# Designing a minibinder against NADH-quinone oxidoreductase subunit 5

The target is NADH-quinone oxidoreductase subunit 5 from Ferrimicrobium acidiphilum: MSRILSDVIILERSDYLSTVEARHQAGYIYLADITCVDYLNDQTRAMTNDLKLERFELVVNLRSFAPPAILRLRVQIPEQNPVAPSIFALYPGAEAMEREVYDLFGIRFENHPDLTRILLPEDWEGHPLRKDYGVGRVPVQFKEVKRNR

The starting binder: DDDDDDDDDDALLREIEARREYRDAIRELYSAWKKYKNSDGDSKEDDWEAFQEAIAEIRERRDELVEAMDEADNQ

Computed backbone of the complex, before any changes:
């Protein structure tokens, strides 16, 4: 990772894909990282740029080598519909990174080529990096399958 | 007591270390799940608890990574 973080942009979800496309065109052709933060009950989070901050934040680090620069996108993802567009079409390395975020946080990625769990088993219930994971969870309540008791 | 021109380097170094520890915790989660999946009745409960502790460890490393990223971003 470069020692210089050149810029940070806080985005509404609706601006995410267009911003990524523009920066890819501008020379940010390397995807360094995709991850996510769950800010449930985090009262230290500051307002910035009059943007409504959401429970989930998708964090995307893009890199340019000419000139050398790192761009961090902090994309606001609403709790009620935690979805973002996939950037796999521009960055093939996003495939696995987006699957990790889906697996651990439950963010879905539209147009991802194979959005399945990559770390936890497919029959695992829930997303363990959500801060409310395990609250109220009981084994018999896992699916509430009304038929096969 | 060193010079102050290293402040950006310190924050980036902390982020790099936190990310490495987060990745290590992810590997431990996968390993703990495999052990639980393959365990039988004699060790099943203990392996389940170890898996739950691996989840707690990832959460801790994630919080530390978030703190390091926020420090580096300094708004």
């Amino acid at each position: 990772m470069s020692r210089i973080l050149s810029d940070v942009i806080i985005l509404e979800r609706s601006d995410y894909l267009s911003t990524v496309e523009a920066r890819h065109q501008a020379g940010y052709i390397y995807l360094a990282d995709i991850t996510c933060v769950d800010y449930l009950n985090d009262q230290t989070r500051a307002m910035t740029n009059d943007l409504k901050l959401e429970r989930f934040e998708l964090v995307v680090n893009l890199r340019s080598f000419a000139p050398p620069a790192i761009l961090r996108l902090r994309v606001q993802i609403p709790e009620q519909n935690p979805v973002a567009p996939s950037i796999f079409a521009l960055y093939p390395g996003a495939e696995a990174m987006e699957r990790e975020v889906y697996d651990l946080f439950g963010i879905r990625f539209e147009n991802h080529p194979d959005l399945t769990r990559i770390l936890l088993p497919e029959d695992w219930e829930g997303h363990p990096l959500r801060k409310d994971y395990g609250v109220g969870r009981v084994p018999v309540q896992f699916k509430e399958v009304k038929r096969n008791r | 007591d060193d010079d102050d021109d290293d402040d950006d380097d310190d924050a980036l170094l902390r982020e790099i270390e936190a990310r490495r520890e987060y990745r290590d915790a992810i590997r431990e989660l996968y390993s703990a799940w495999k052990k639980y999946k393959n365990s039988d009745g004699d060790s099943k409960e203990d392996d389940w608890e170890a898996f739950q502790e691996a989840i707690a460890e990832i959460r801790e490393r994630r919080d530390e990574l978030v703190e390091a990223m926020d420090e580096a971003d300094n708004q």

All structures and binding effects here are computed predictions, not measurements.

## Around the target's Arg72 and Leu129

Round 1 gives the binder arginine in place of Glu15, valine in place of Ile16 and valine in place of Ile58. The modelled interface deteriorates sharply. Originally, Glu15 forms a salt bridge with the target's Arg72, Ile58 rests against the target's Leu129, and Ile16 has no consistent partner. The variant cannot be placed reliably, so its contacts are unknown, though repulsion between the two arginines is a plausible cause. The starting design remains the current lead.

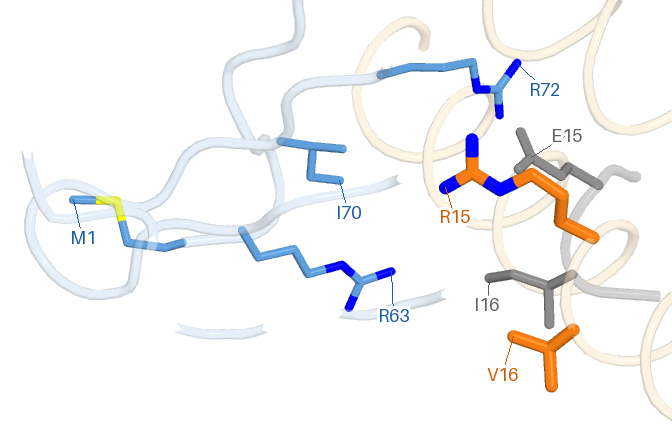
Arginine in place of Glu15 and valine in place of Ile16 near the target's Arg63, Ile70 and Arg72, with old side chains gray, new ones orange and target residues blue. Dashes in these pictures mark polar contacts in a single prediction; the description keeps to bonds found in a majority of the models.

Round 2 puts histidine in place of Phe51, glutamine in place of Arg59 and histidine in place of Arg62, all in the second helix. Predicted binding is much stronger, and this becomes the current lead. His51 trades contact with the target's Trp124 for a hydrogen bond to its Leu119 backbone. Gln59 keeps only the target's Pro128 among arginine's backbone partners. His62 still lies against the target's Phe105 and Leu129 while adding hydrogen bonds to Thr35 and the Cys36 backbone. Compact polar side chains may suit this surface, though their individual shares are unknown.

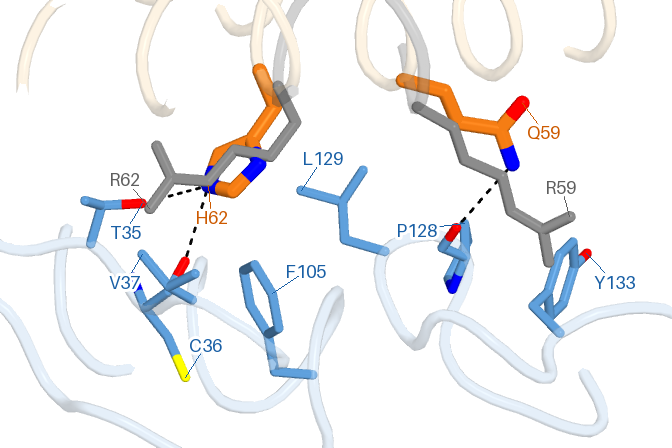
Histidine in place of Arg62 and glutamine in place of Arg59, with the target's Thr35, Cys36, Phe105, Pro128 and Leu129.

Round 3 tries tyrosine in place of Leu29 and tryptophan in place of Asp73. The pair is predicted to destabilize the complex and is dropped. Tyr29 keeps leucine's contact with the target's Leu119 and adds a backbone hydrogen bond. Trp73 spreads over the target's Ser6, Val8 and Ile70 but forfeits salt bridges to Arg72 and Arg74, which the extra nonpolar contact probably cannot repay.

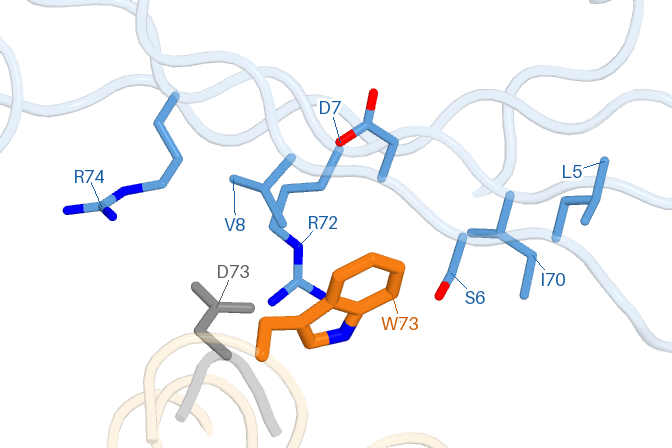
Tryptophan in place of Asp73, beside the target's Ser6, Val8, Ile70, Arg72 and Arg74.

## Along the first helix

With arginine in place of Asp8 and leucine in place of Trp33, round 4 improves the modelled interface and becomes the current lead. Arg8 hydrogen-bonds to the target's Ser6, where aspartate had no regular partner. Leu33 touches the same target loop residues as tryptophan, Leu119, Leu120 and Pro121, so a large ring seems unnecessary. The binder's Asp5 and Lys37 also gain salt bridges to the target's Arg3 and Glu122, respectively.

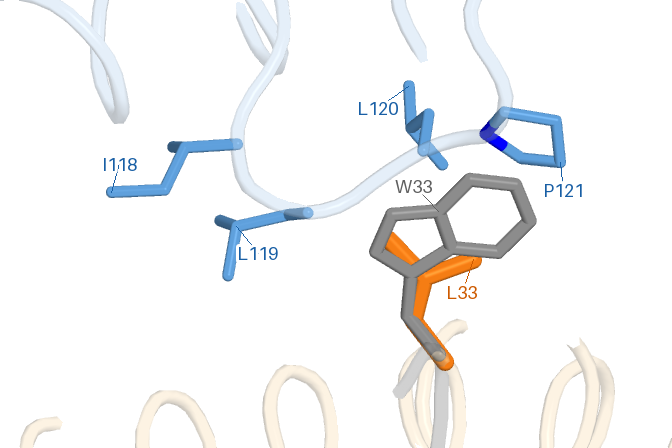
Leucine in place of Trp33, with the target's Leu119, Leu120 and Pro121.

Round 5 introduces lysine in place of Glu15, alanine in place of Leu29 and phenylalanine in place of Tyr36. The set is predicted to be highly damaging, so the current lead stands. A salt bridge to the target's Arg72 gives way to two neighbouring positive charges, and Ala29 only grazes the target's Leu119. Either could be costly. Phe36 preserves tyrosine's contact with the target's Phe142.

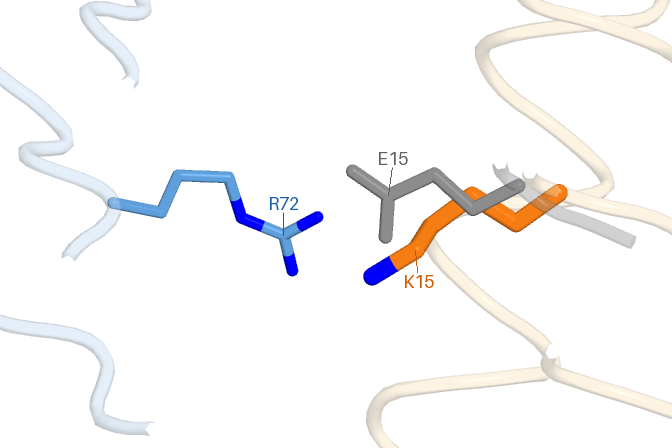
Lysine in place of Glu15, near the target's Arg72.

In round 6, glutamine in place of Leu33, valine in place of Leu65 and proline in place of Ala72 are predicted to be neutral together, and are not kept. Gln33 retains leucine's loop contacts and adds a hydrogen bond to the target's Leu120 backbone. The other two replacements remove only marginal contacts, with the target's Asp33 and Arg72.

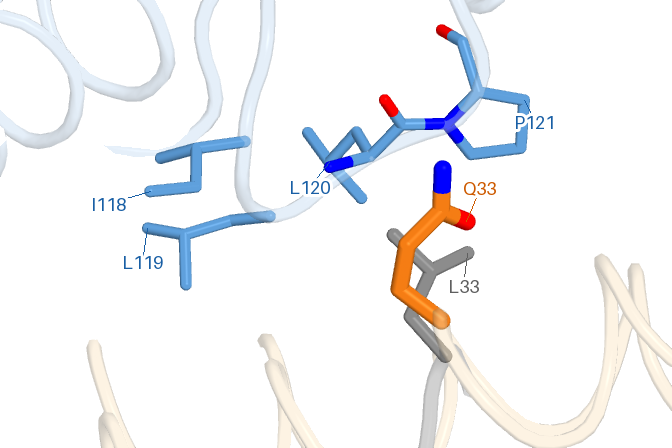
Glutamine in place of Leu33, with the target's Leu119, Leu120 and Pro121.

Round 7 uses glutamate in place of Asp5 and phenylalanine in place of Arg8. Predicted binding is about the same, and the current lead stays. Glu5 loses the salt bridge to the target's Arg3, while Phe8 lies against the target's Ser2 and Ser6 instead of hydrogen-bonding. Neither polar contact appears indispensable.

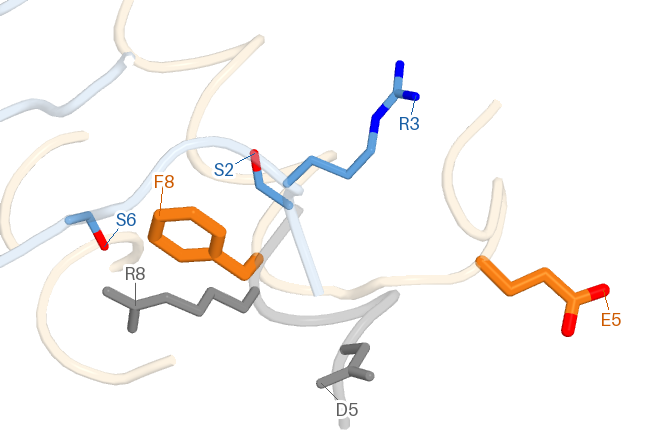
Phenylalanine in place of Arg8 and glutamate in place of Asp5, near the target's Ser2, Arg3 and Ser6.

Round 8 combines lysine in place of Arg8, glutamate in place of Leu33 and asparagine in place of Asp73. Predicted binding is weaker, and the variant is set aside. Lys8 loses the bond to the target's Ser6. Glu33 keeps only Leu120 of its partners in the target loop, perhaps because a charge suits this nonpolar patch less than leucine or glutamine does. Asn73 hydrogen-bonds to the target's Arg72 but, being uncharged, surrenders both salt bridges.

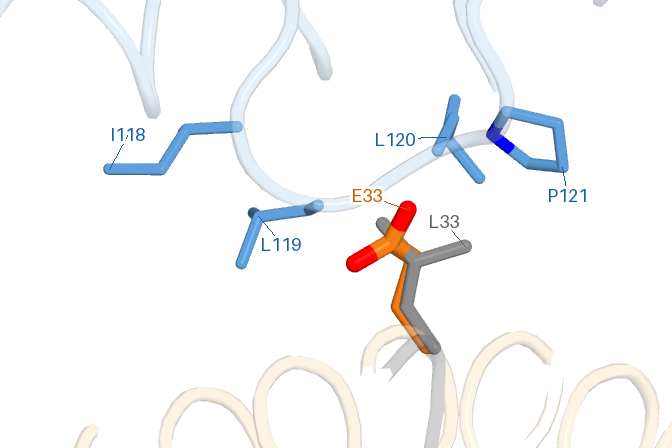
Glutamate in place of Leu33, with the target's Leu119, Leu120 and Pro121.

## The target's loop from Leu119 to Leu129

Tryptophan in place of Leu29 and tyrosine in place of His51, in round 9, are predicted to destabilize the complex severely and are discarded. Trp29 extends beyond the target's Leu119 to Leu104 and Leu120. Tyr51 moves to the target's Trp124, giving up Leu120 and the Leu119 backbone bond. Two bulkier rings may crowd this loop.

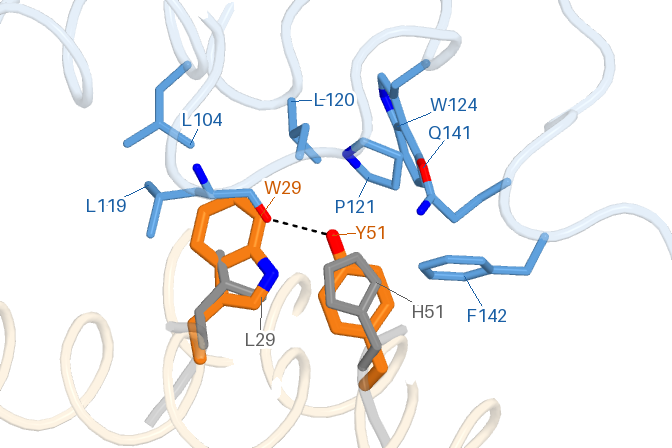
Tyrosine in place of His51 and tryptophan in place of Leu29, with the target's Leu104, Leu119, Leu120 and Trp124.

Round 10 brings glutamate in place of Asp5, tryptophan in place of Ile58 and lysine in place of Leu65. The modelled interface deteriorates greatly, leaving the current lead unchanged. Glu5 again loses the target's Arg3, as in the neutral round 7. Trp58 adds the target's Leu104 and Pro128 to its Leu129 contact, and Lys65 hydrogen-bonds to the target's Thr35. These gains do not explain the result, but the binder's Ile26 and His51 lose interactions, hinting at a disturbed fit.

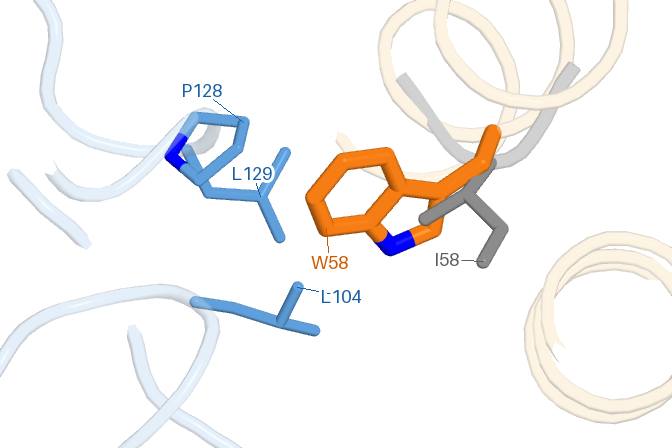
Tryptophan in place of Ile58, with the target's Leu104, Pro128 and Leu129.

## The target's strands

Round 11 tests histidine in place of Ala72 and glutamate in place of Asp73. Both together are predicted to be tolerated, with no clear gain, and neither is kept. His72 only brushes the target. Glu73 preserves the salt bridges to the target's Arg72 and Arg74, which suggests that charge matters more than length here.

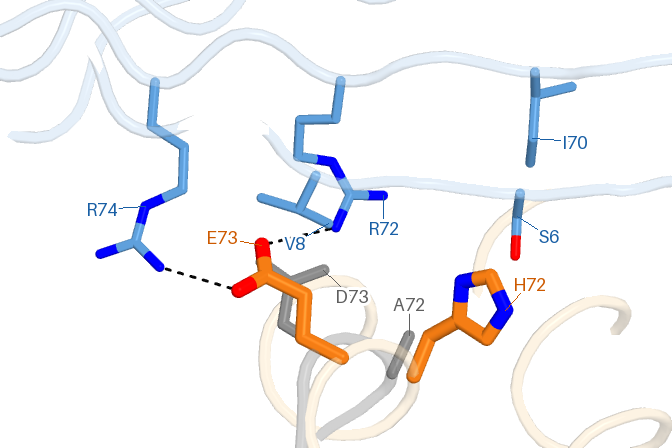
Glutamate in place of Asp73 and histidine in place of Ala72, near the target's Ser6, Val8, Arg72 and Arg74.

Round 12 puts aspartate in place of Glu15, glutamate in place of Arg19 and tyrosine in place of Leu65. The set is predicted to be beneficial and becomes the current lead. Asp15 maintains the salt bridge to the target's Arg72. Arg19 pairs with the target's Asp33 but sits near that same arginine, whereas Glu19 avoids this repulsion and engages the target's Arg63 and Asn61. Tyr65 turns a glancing contact into hydrogen bonds with the target's Asp33 and Asn61. Better-matched charges and polar groups likely account for the gain.

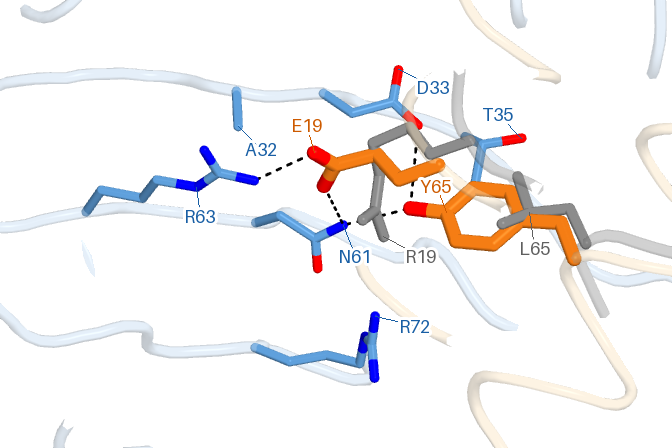
Glutamate in place of Arg19 and tyrosine in place of Leu65, with the target's Asp33, Asn61, Arg63 and Arg72.

## Around the target's Trp124 and Asp33

For round 13, serine in place of Glu19, threonine in place of Trp48 and leucine in place of His51 are predicted to be deleterious, and are dropped. The short Ser19 loses the target's Asn61 and Arg63. Thr48 no longer reaches the target's Pro121, Trp124, Gln141 or Phe142. Leu51 touches the target's Pro121, but its side chain cannot hydrogen-bond to the Leu119 backbone. Any of these losses could contribute.

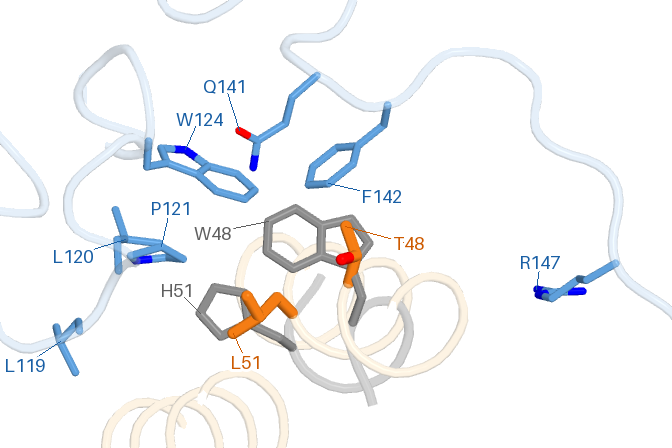
Leucine in place of His51 and threonine in place of Trp48, with the target's Leu119, Pro121, Trp124, Gln141 and Phe142.

Round 14, with leucine in place of Gln52 and asparagine in place of Glu64, leaves predicted binding essentially unchanged, and the current lead stays. Leucine rests against the target's Trp124 as glutamine does, and neither residue at binder position 64 engages the target consistently.

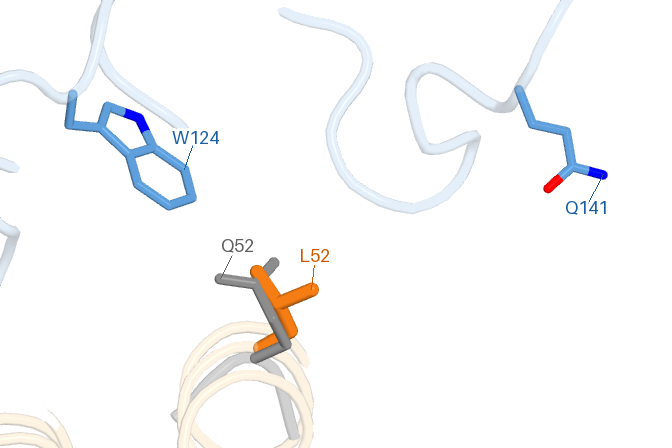
Leucine in place of Gln52, near the target's Trp124 and Gln141.

Round 15 tries tryptophan in place of Glu45, aspartate in place of Trp48 and histidine in place of Tyr65. Predicted binding is far weaker, so none is kept. Trp45 gains a contact with the target's Pro121, but Asp48 abandons the whole patch that Trp48 covers. His65 bonds to the target's Asp33 and no longer to Asn61. As in round 13, losing the broad ring at binder position 48 is a likely cost.

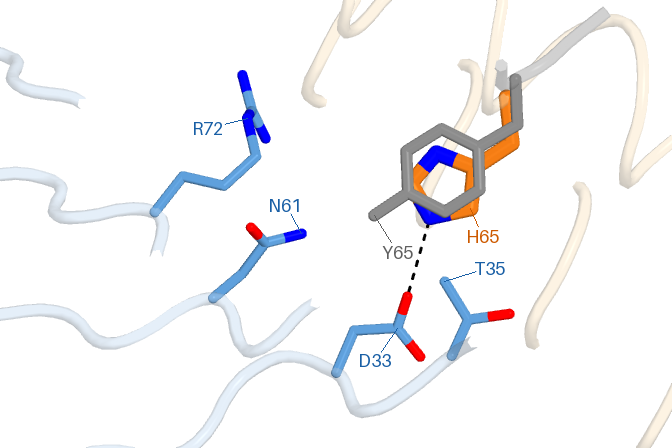
Histidine in place of Tyr65, with the target's Asp33, Thr35 and Asn61.

Round 16 has leucine in place of Gln52, leucine in place of Ile58 and phenylalanine in place of Ala72. The set is predicted to be neutral and is not adopted. Leu52 again holds the contact with the target's Trp124, and Leu58 shifts from the target's Leu129 to Leu104. Phe72 reaches the target's Ser6, perhaps offsetting the contacts that the binder's Leu12 and Ile16 lose.

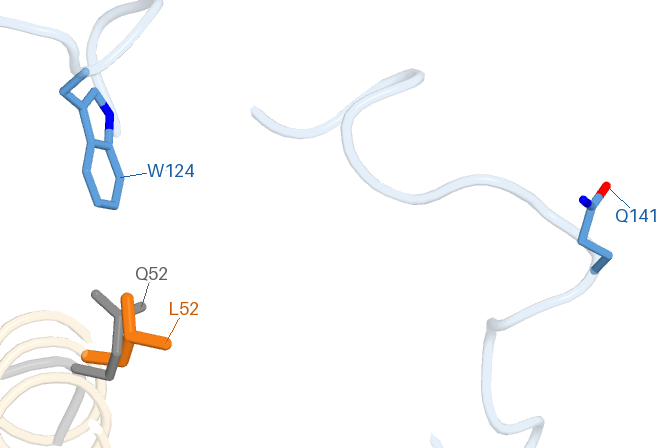
Leucine in place of Gln52, alongside the target's Trp124 and Gln141.

## What the target wants

The best design comes from round 12 and also carries the replacements of rounds 2 and 4. Its interface is confidently modelled, and its predicted binding is much stronger than the starting design's.

Its sequence: DDDDDDDRDDALLRDIEAEREYRDAIRELYSALKKYKNSDGDSKEDDWEAHQEAIAEIQERHDEYVEAMDEADNQ

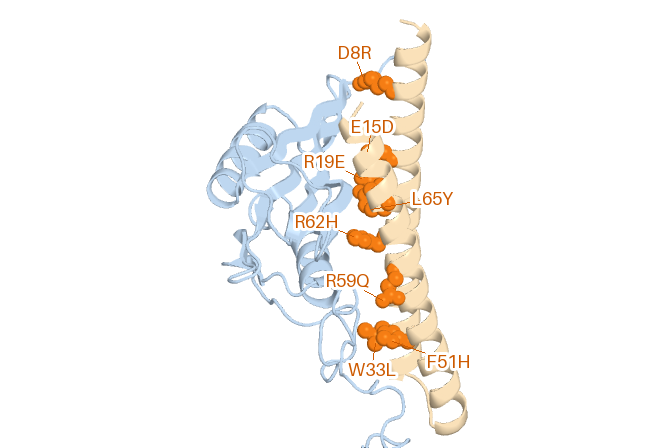
The whole final complex, with the target pale blue, the binder pale orange and side chains that differ from the start as orange spheres.

Every round changes several residues, so preferences at single positions are inferences. The predictions favor acidic side chains at binder positions 15, 19 and 73, facing the target's Arg63, Arg72 and Arg74. They also favor hydrogen bonding from the binder's Tyr65 and His62 to the target's strands, and from His51 and Gln59 to its loop backbone.

Along that loop, the predictions favor leucine at binder position 29, an uncharged residue such as leucine or glutamine at 33, tryptophan at 48, and isoleucine or leucine at 58. Binder positions 52, 64 and 72 appear permissive. They argue against a positive charge at 15, losing the acid at 73, shrinking 48, and markedly changing the size of 29 or 58, even when a larger ring touches more of the target.